# Fitting a minibinder to the loops of 4-oxalocrotonate tautomerase

An arginine, long and positively charged, stands just past a glycine-rich stretch in a loop of 4-oxalocrotonate tautomerase from Burkholderiales. The surface around it was the target for a helical minibinder of 87 residues.

Target sequence: MPLTRISAPRHLPHAKVKALADAAQEALVSTCNVPPNDLFQLLARFDAEEMILDPTFGGVRRSLDACIVEITFLQGRTDEQKRQLYKQLTARAVEAGFRPDDVMIALVENSRMDWSLGHGVAYADHVQSSKQAES

Starting binder: NFNYYFYLLFRKYRKKYAEIGRKAAAGLSPAEEERLRAQAKREYFAIFERLEKQFDAELAREERSGGGLSARTRSYRAYRRYRHHHH

In silico complex, binder last:
């Protein structure tokens, strides 16, 4: 059930941004126990003047190809799972032609009460059938 | 402040990308656009690396002199500390 938002410069080819989205999903599946078919992604494109990233913060050497991958998912992953998520997502993005310094990842964790999947019903109020939730 | 020189470099790089974007909107081929952006990125990092070498040398000189680091050099050392080759 993770929601992945990718903010990318408009000048990047769509196929490259799609490959970054695929890298994110594959990393979630391999490191965070995400079922392969739990796929929610938004790919947003920005003109250069609307995407302003500090070129050196944190000792990173960012180019104008830098992207942000923001993932919102249910709490409960360990610190080690998160470390592996960052490593695997970045490694897969590098395989797709990204510089590792151009991939910034942010996680937002929340609870079932912080989701409504539709119909105005809090996810916390769903009957807990894991098969229905996983599909 | 060492960030100022990198900021000026990045601003020039951004202006070059904006120029390339205008040419692309005016009919520059996708292959030529990609070539121009790749060239601008290579030039940016070449200058970036020269600036890093200059600030590395300045840091080393100030550390040898023992008089404490200037604000610019302290700021650069913090950047280099985060810029470990394993991260």
């Amino acid at each position: 059930m993770p929601l992945t938002r990718i903010s990318a410069p408009r000048h990047l080819p769509h196929a490259k941004v799609k490959a970054l989205a695929d890298a994110a999903q594959e990393a979630l599946v391999s490191t965070c126990n995400v079922p392969p078919n739990d796929l929610f992604q938004l790919l947003a494109r920005f003109d250069a003047e609307e995407m302003i990233l500090d070129p050196t913060f944190g000792g990173v050497r960012r180019s104008l190809d830098a992207c942000i991958v923001e993932i919102t998912f249910l709490q409960g992953r360990t610190d080690e799972q998160k470390r592996q998520l960052y490593k695997q997502l970045t490694a897969r993005a590098v395989e797709a032609g990204f510089r590792p310094d151009d991939v910034m990842i942010a996680l937002v964790e929340n609870s079932r009460m912080d989701w409504s999947l539709g119909h105005g019903v809090a996810y916390a109020d769903h009957v807990q059938s894991s098969k229905q939730a996983e599909s | 402040n060492f960030n100022y020189y990198f900021y000026l470099l990045f601003r020039k790089y951004r202006k070059k990308y904006a120029e390339i974007g205008r040419k692309a909107a005016a009919g520059l081929s996708p292959a030529e656009e990609e070539r121009l952006r790749a060239q601008a990125k290579r030039e940016y990092f070449a200058i970036f690396e020269r600036l890093e070498k200059q600030f590395d040398a300045e840091l080393a000189r100030e550390e040898r002199s023992g008089g404490g680091l200037s604000a610019r050099t302290r700021s650069y050392r913090a950047y280099r500390r985060y810029r470990h080759h394993h991260h």

All structures and outcomes here were computed, not measured in a laboratory.

In the starting model, the binder's first helix lay along target Pro55, Thr56, Leu64 and His11. Its second helix met target Arg61 through Asp65, and its third covered target Gly58 and Gly59. Each round changed the reference, meaning the best design so far, and changes were carried forward only if they came out ahead of it.

## Round 1: Tyr13→Trp and Phe45→Thr

Together, Tyr13→Trp and Phe45→Thr came out behind in the prediction. Binder Tyr13 had touched target Ser63 and Leu64, hydrogen-bonding to the latter's backbone, while binder Phe45 had rested on target Arg61, Ser63 and Arg99. The variant could not be placed reliably, and either change might have been responsible.

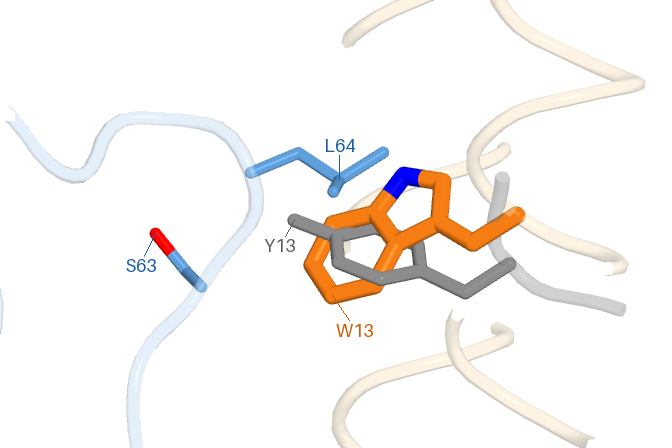
Tyr13→Trp near target Ser63 and Leu64, with the old side chain gray, the new one orange and target residues blue. Only one of the repeated predictions is pictured each time, with dashes for its possible hydrogen bonds; the description keeps to bonds found in a majority of the models.

## Round 2: Phe48→Met

Phe48→Met was predicted to be neutral. The ring, on the binder's second helix, had touched target Thr56 and Arg61, whereas methionine kept only Arg61. A flexible hydrophobic chain apparently sufficed here.

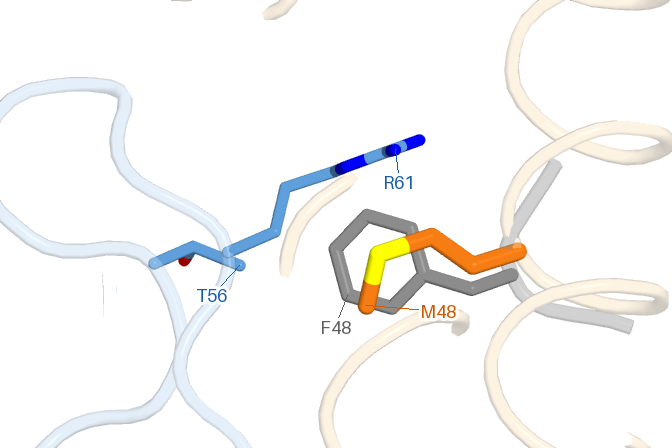
Phe48→Met beside target Thr56 and Arg61.

## Round 3: Phe10→Tyr

Phe10→Tyr had a positive predicted effect and became the reference. The ring still lay against target Pro55 and Leu64, and tyrosine now hydrogen-bonded to the backbone of target Leu53. Loops often leave backbone groups free, which plausibly suited the added hydroxyl.

Nearby, binder Arg14 gained contacts with target Glu49 and Ile52, and binder Ala18 reached that glutamate too. Binder Tyr13 and Lys41 lost some packing.

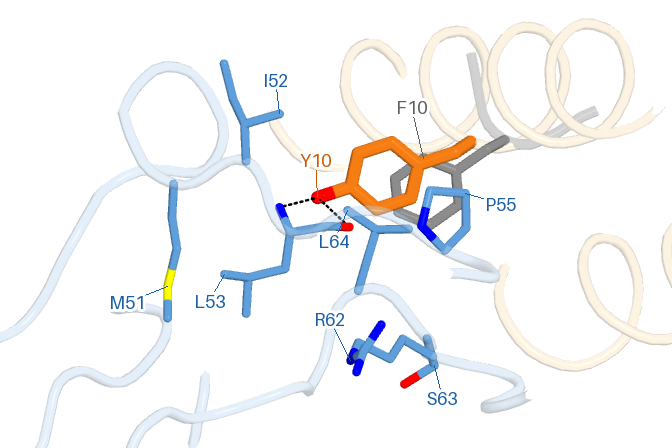
Phe10→Tyr among target Leu53, Pro55 and Leu64.

## Round 4: Phe2→Asn and Tyr17→Gln

Pairing Phe2→Asn with Tyr17→Gln was predicted to be strongly deleterious. Binder position 2 let go of target Thr56, and position 17 kept target Leu64 but lost His11. Both first-helix rings had become smaller amides, so reduced nonpolar cover was a possible cause, though their shares could not be separated.

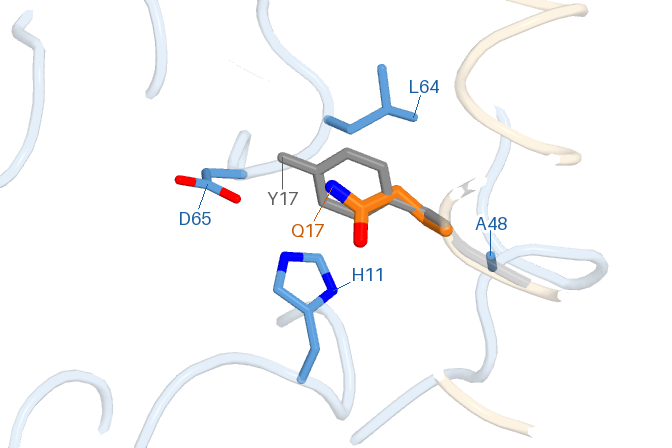
Tyr17→Gln near target His11 and Leu64.

## Round 5: Lys41→Glu

With Lys41→Glu, the design fell behind in the prediction. The lysine, on the binder's second helix, had formed a salt bridge with target Asp65. Glutamate put a negative charge beside that aspartate, probably turning attraction into repulsion.

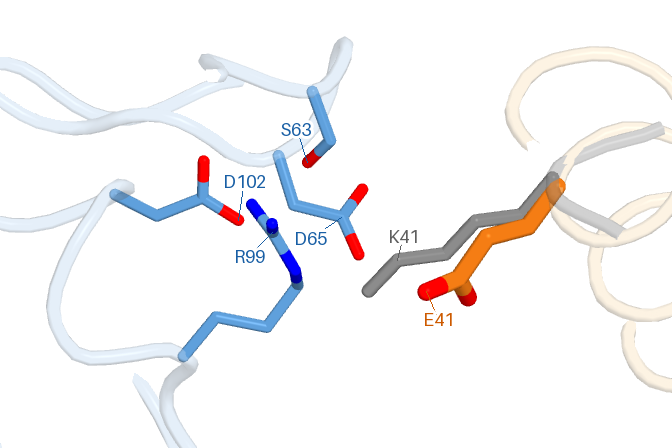
Lys41→Glu near target Ser63, Asp65 and Arg99.

## Round 6: Phe45→Gln

The predicted effect of Phe45→Gln was negative. The ring had spanned target Arg61, Ser63 and Arg99, but glutamine only grazed Arg61, and binder Phe2 also left target Thr56. Aromatic faces pack well against arginine side chains, and a narrow amide seemed a poor substitute.

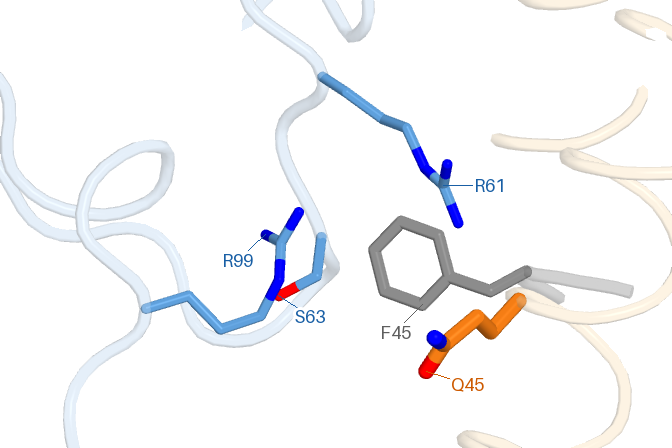
Phe45→Gln beside target Arg61, Ser63 and Arg99.

## Round 7: Tyr17→Met and Phe45→Arg

Tyr17→Met with Phe45→Arg came out far behind in the prediction. No dependable binding arrangement emerged. The changes removed the binder's ring over target His11 and Leu64 and put a positive charge where Phe45 had met target arginines. Either could have hurt.

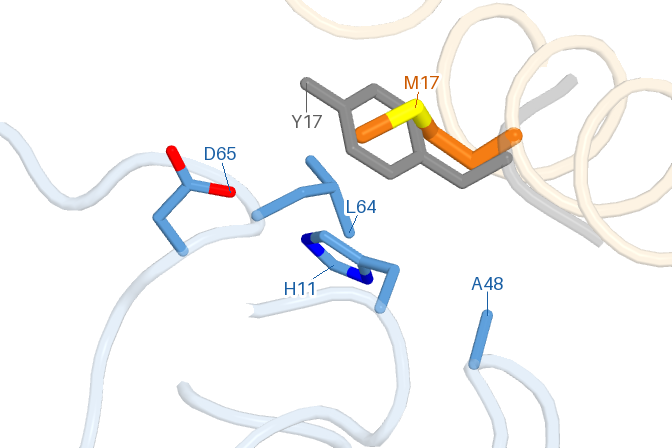
Tyr17→Met near target His11 and Leu64, with the variant laid onto the earlier design's pose.

## Round 8: Glu52→Asp

Glu52→Asp had a large negative predicted effect. The aspartate, on the binder's second helix, kept the salt bridge to target Arg61. However, binder Glu49 lost its own bridge to that arginine, binder Tyr79 and Arg83 lost packing, and binder Tyr7 newly reached target Asp54 and Pro55. The shorter side chain may have shifted the whole fit, even with its charge preserved.

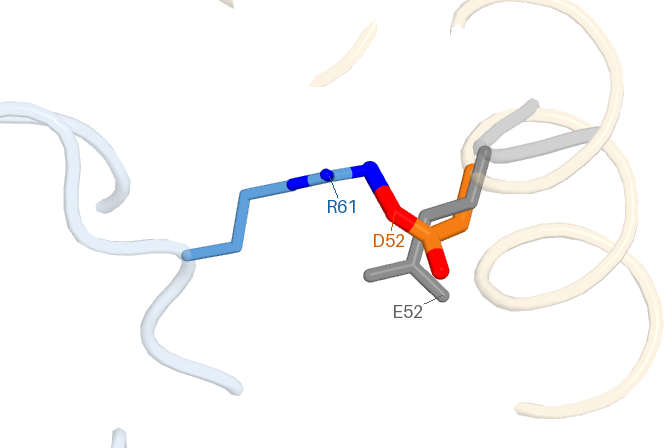
Glu52→Asp beside target Arg61, with the old binder laid onto the new pose.

## Round 9: Tyr13→Glu and Arg14→Trp

The combination of Tyr13→Glu and Arg14→Trp was predicted to be highly deleterious. Its position on the target was uncertain. Binder Tyr13 had only brushed target Leu64, whereas binder Arg14 had hydrogen-bonded to the backbones of target Ala48 and Glu49 and lain against Ile52 and Leu64. That made the arginine the likelier loss, without proving it.

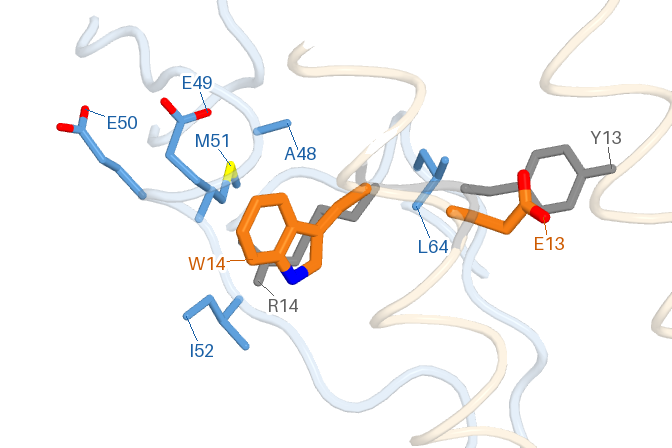
Arg14→Trp and Tyr13→Glu near target Ala48, Glu49, Ile52 and Leu64.

## Round 10: Phe6→Gln

Phe6→Gln left the design behind in the prediction. Glutamine still touched target Thr56, and binder Asn3 gained a hydrogen bond to it, but binder Phe2 lost contact. Nonpolar cover from the first helix may have suited this threonine better than extra polar groups.

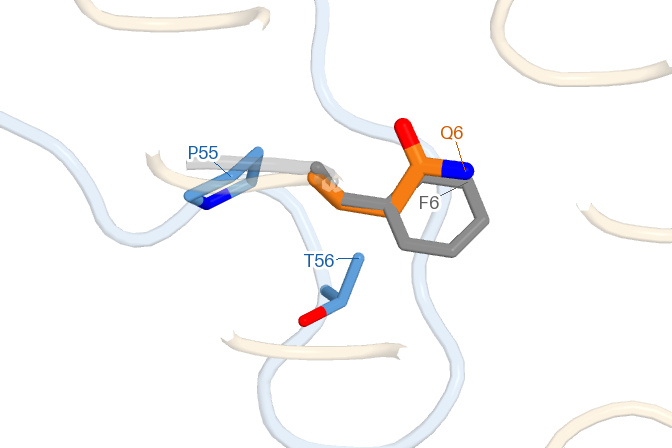
Phe6→Gln beside target Pro55 and Thr56.

## Round 11: Tyr10→Met and Tyr13→Lys

For Tyr10→Met with Tyr13→Lys, the predicted effect was sharply negative. The model gave no trustworthy placement. Methionine lacked both the ring that had covered target Pro55 and Leu64 and the hydroxyl able to bond to target Leu53, although the lysine could also have contributed.

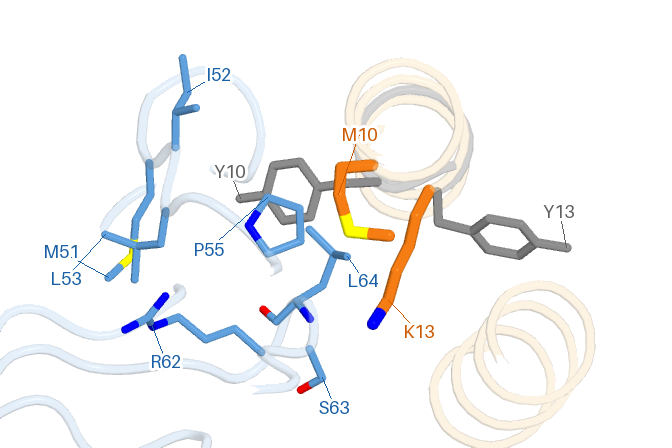
Tyr10→Met and Tyr13→Lys near target Leu53, Pro55 and Leu64, with the variant laid onto the earlier design's pose.

## Round 12: Ala18→Pro and Phe45→Glu

Ala18→Pro and Phe45→Glu together finished far behind in the prediction. Again the complex was poorly defined. Binder Ala18 had touched target Glu49, and proline may have distorted the first helix there. Glutamate matched target Arg61 and Arg99 in charge complementarity but gave up the ring's broad surface. Neither change was tested alone.

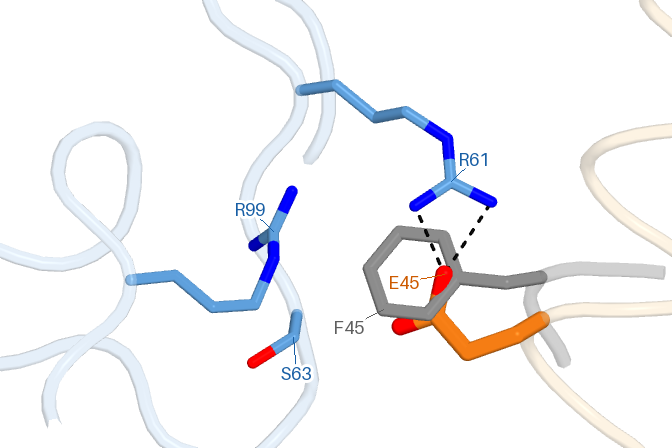
Phe45→Glu near target Arg61, Ser63 and Arg99.

## Round 13: Phe2→Ala and Tyr82→Glu

Phe2→Ala plus Tyr82→Glu came out about level in the prediction. Binder position 2 lost target Thr56, while the third-helix glutamate stayed against target Gly58 and hydrogen-bonded to the Gly59 backbone. Unless the effects cancelled, neither ring was essential, which pointed toward position 17 as the costlier change in round 4.

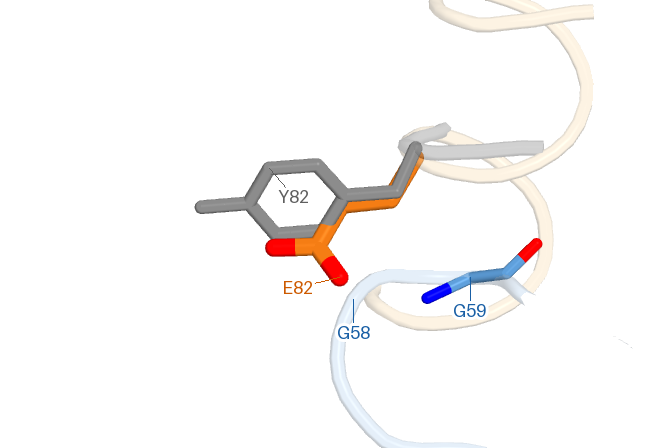
Tyr82→Glu beside target Gly58 and Gly59.

## Round 14: Tyr17→Phe and Tyr82→Leu

Tyr17→Phe with Tyr82→Leu was predicted to be beneficial, and both entered the reference. Phenylalanine kept the contacts with target His11 and Leu64, suggesting that the hydroxyl was dispensable. Leucine covered target Gly59 as well as Gly58, where the absence of side chains allows a close approach.

Binder Tyr10 added a hydrogen bond to the backbone of target Met51, and binder Arg83 reached target Val60, while binder Ala18 left target Glu49. The gain could not be assigned to either change alone.

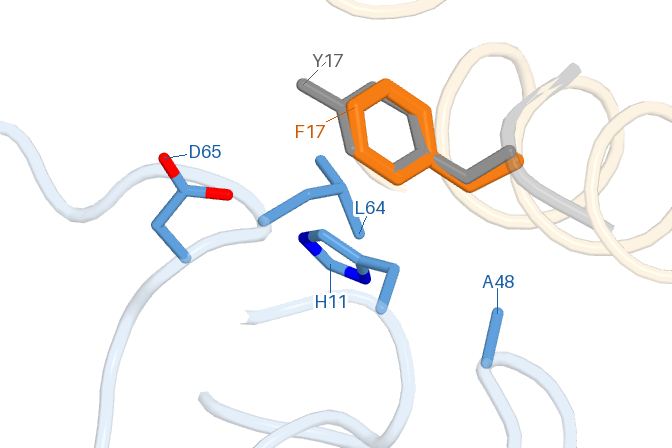
Tyr17→Phe near target His11 and Leu64.

## Round 15: Arg14→Ile and Glu52→Pro

A strongly negative predicted effect followed Arg14→Ile with Glu52→Pro. Isoleucine touched only target Ile52 and could not replace the arginine's hydrogen bonds to the target backbone. Proline gave up the salt bridge to target Arg61 and may have strained the binder's second helix. Both were plausible causes.

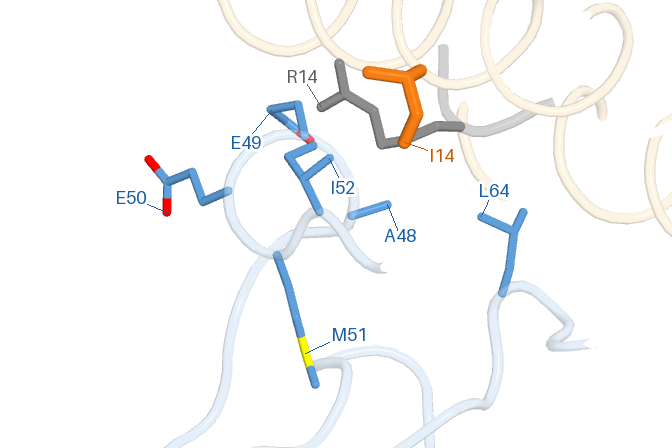
Arg14→Ile near target Ala48, Glu49, Ile52 and Leu64.

## Round 16: Arg22→Leu and Glu52→Arg

Arg22→Leu with Glu52→Arg came out behind in the prediction. Binder Arg22 had only skimmed target Glu49, so losing the salt bridge between binder Glu52 and target Arg61 seemed more important. Neither new residue held a lasting contact, and new hydrogen bonds from binder Tyr79 and Arg83 did not compensate. The contacts left unexplained why this charge reversal cost less than aspartate had.

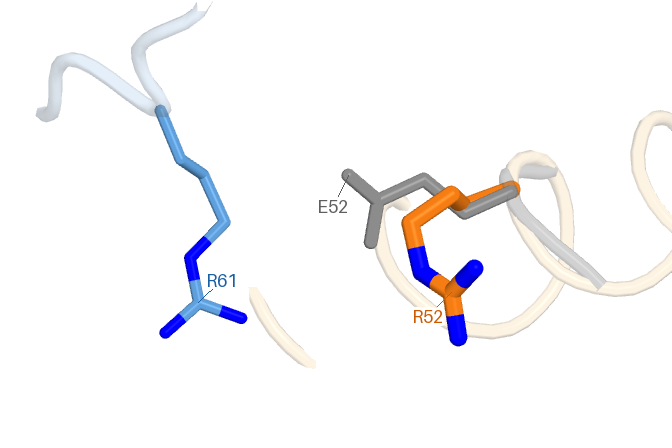
Glu52→Arg near target Arg61.

## Round 17: His86→Asn

The prediction rated His86→Asn as neutral, so histidine stayed. At the end of the binder's third helix, it had hydrogen-bonded to the backbone of target Gly58 and leaned on Gly59. Asparagine bonded to both backbones, apparently an even trade.

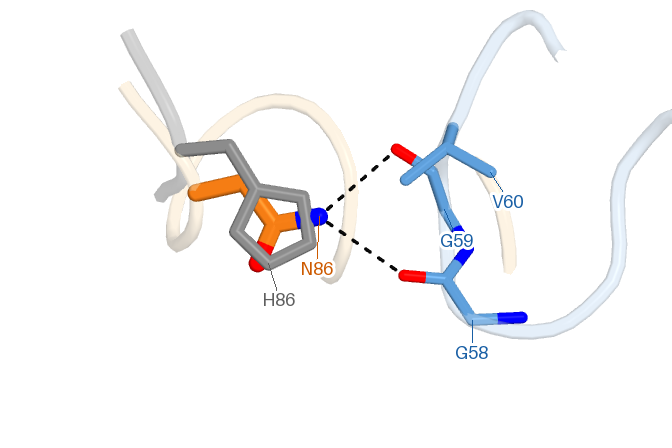
His86→Asn beside target Gly58, Gly59 and Val60.

## Round 18: Tyr44→Phe

Tyr44→Phe was predicted to be severely deleterious. The tyrosine, on the binder's second helix, had hydrogen-bonded to the backbone of target Arg62 and rested on Ser63. Phenylalanine made only faint contact with either. Since the hydroxyl was all that was removed, it probably anchored the ring to this loop.

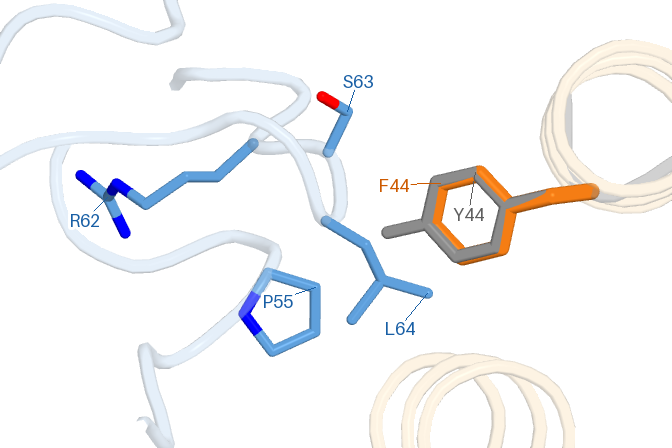
Tyr44→Phe near target Arg62 and Ser63.

## Round 19: Arg22→Gln and Leu82→Arg

The predicted effect of Arg22→Gln with Leu82→Arg was negative. Binder position 22 lost its slight contact with target Glu49, and position 82 kept target Gly58 but not Gly59. Binder Glu49 and Arg83 also lost packing, on target Arg61 and Val60 respectively. Leucine may have fitted the glycines better, but the changes were not separated.

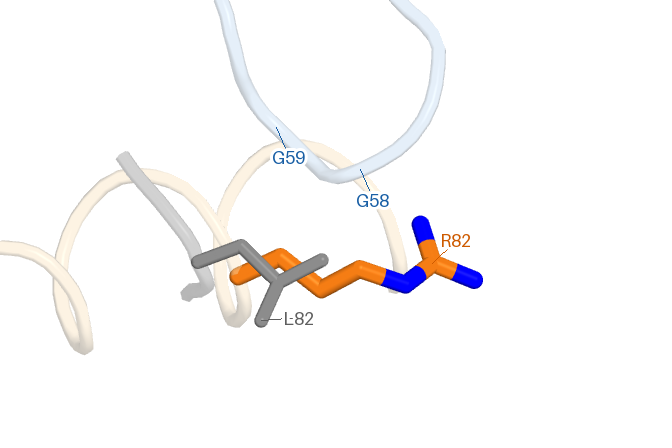
Leu82→Arg beside target Gly58 and Gly59.

## What this target wants from a binder

The best design came from round 14 and carried Phe10→Tyr, Tyr17→Phe and Tyr82→Leu. It came out far ahead of the start in the prediction, with a confidently modelled interface.

Final binder: NFNYYFYLLYRKYRKKFAEIGRKAAAGLSPAEEERLRAQAKREYFAIFERLEKQFDAELAREERSGGGLSARTRSYRAYRRLRHHHH

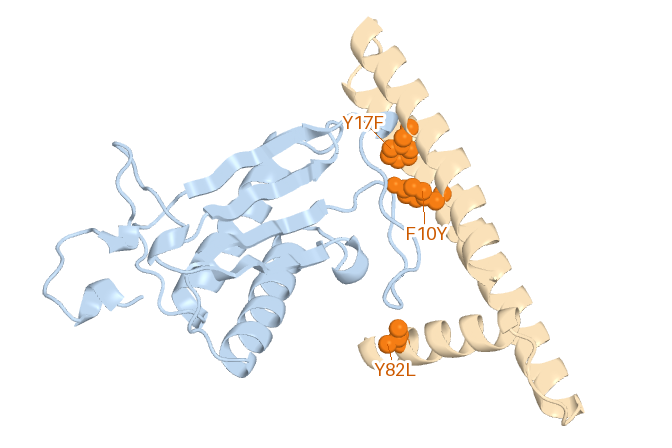
The final complex, with the target pale blue, the binder pale orange and side chains that differ from the start as orange spheres.

The predictions favored hydrogen bonds to the target's backbone, from tyrosines at binder positions 10 and 44 and, less certainly, arginine at 14. They favored aromatic rings at binder position 45 against target Arg61 and Arg99, at 6 against target Thr56, and probably at 17 against target His11 and Leu64. Charge and reach both appeared to matter, with binder Lys41 facing target Asp65 and binder Glu52 joining binder Glu49 at target Arg61.

Binder positions 2, 48 and 86 seemed more forgiving, and leucine at 82 was part of a favored pair. The predictions argued against removing the binder's Tyr44 hydroxyl, shortening its Glu52, reversing the charge at 41, or making positions 6 and 45 polar. Helix prolines appeared only in pairs that fell far behind, so they are probably best avoided too.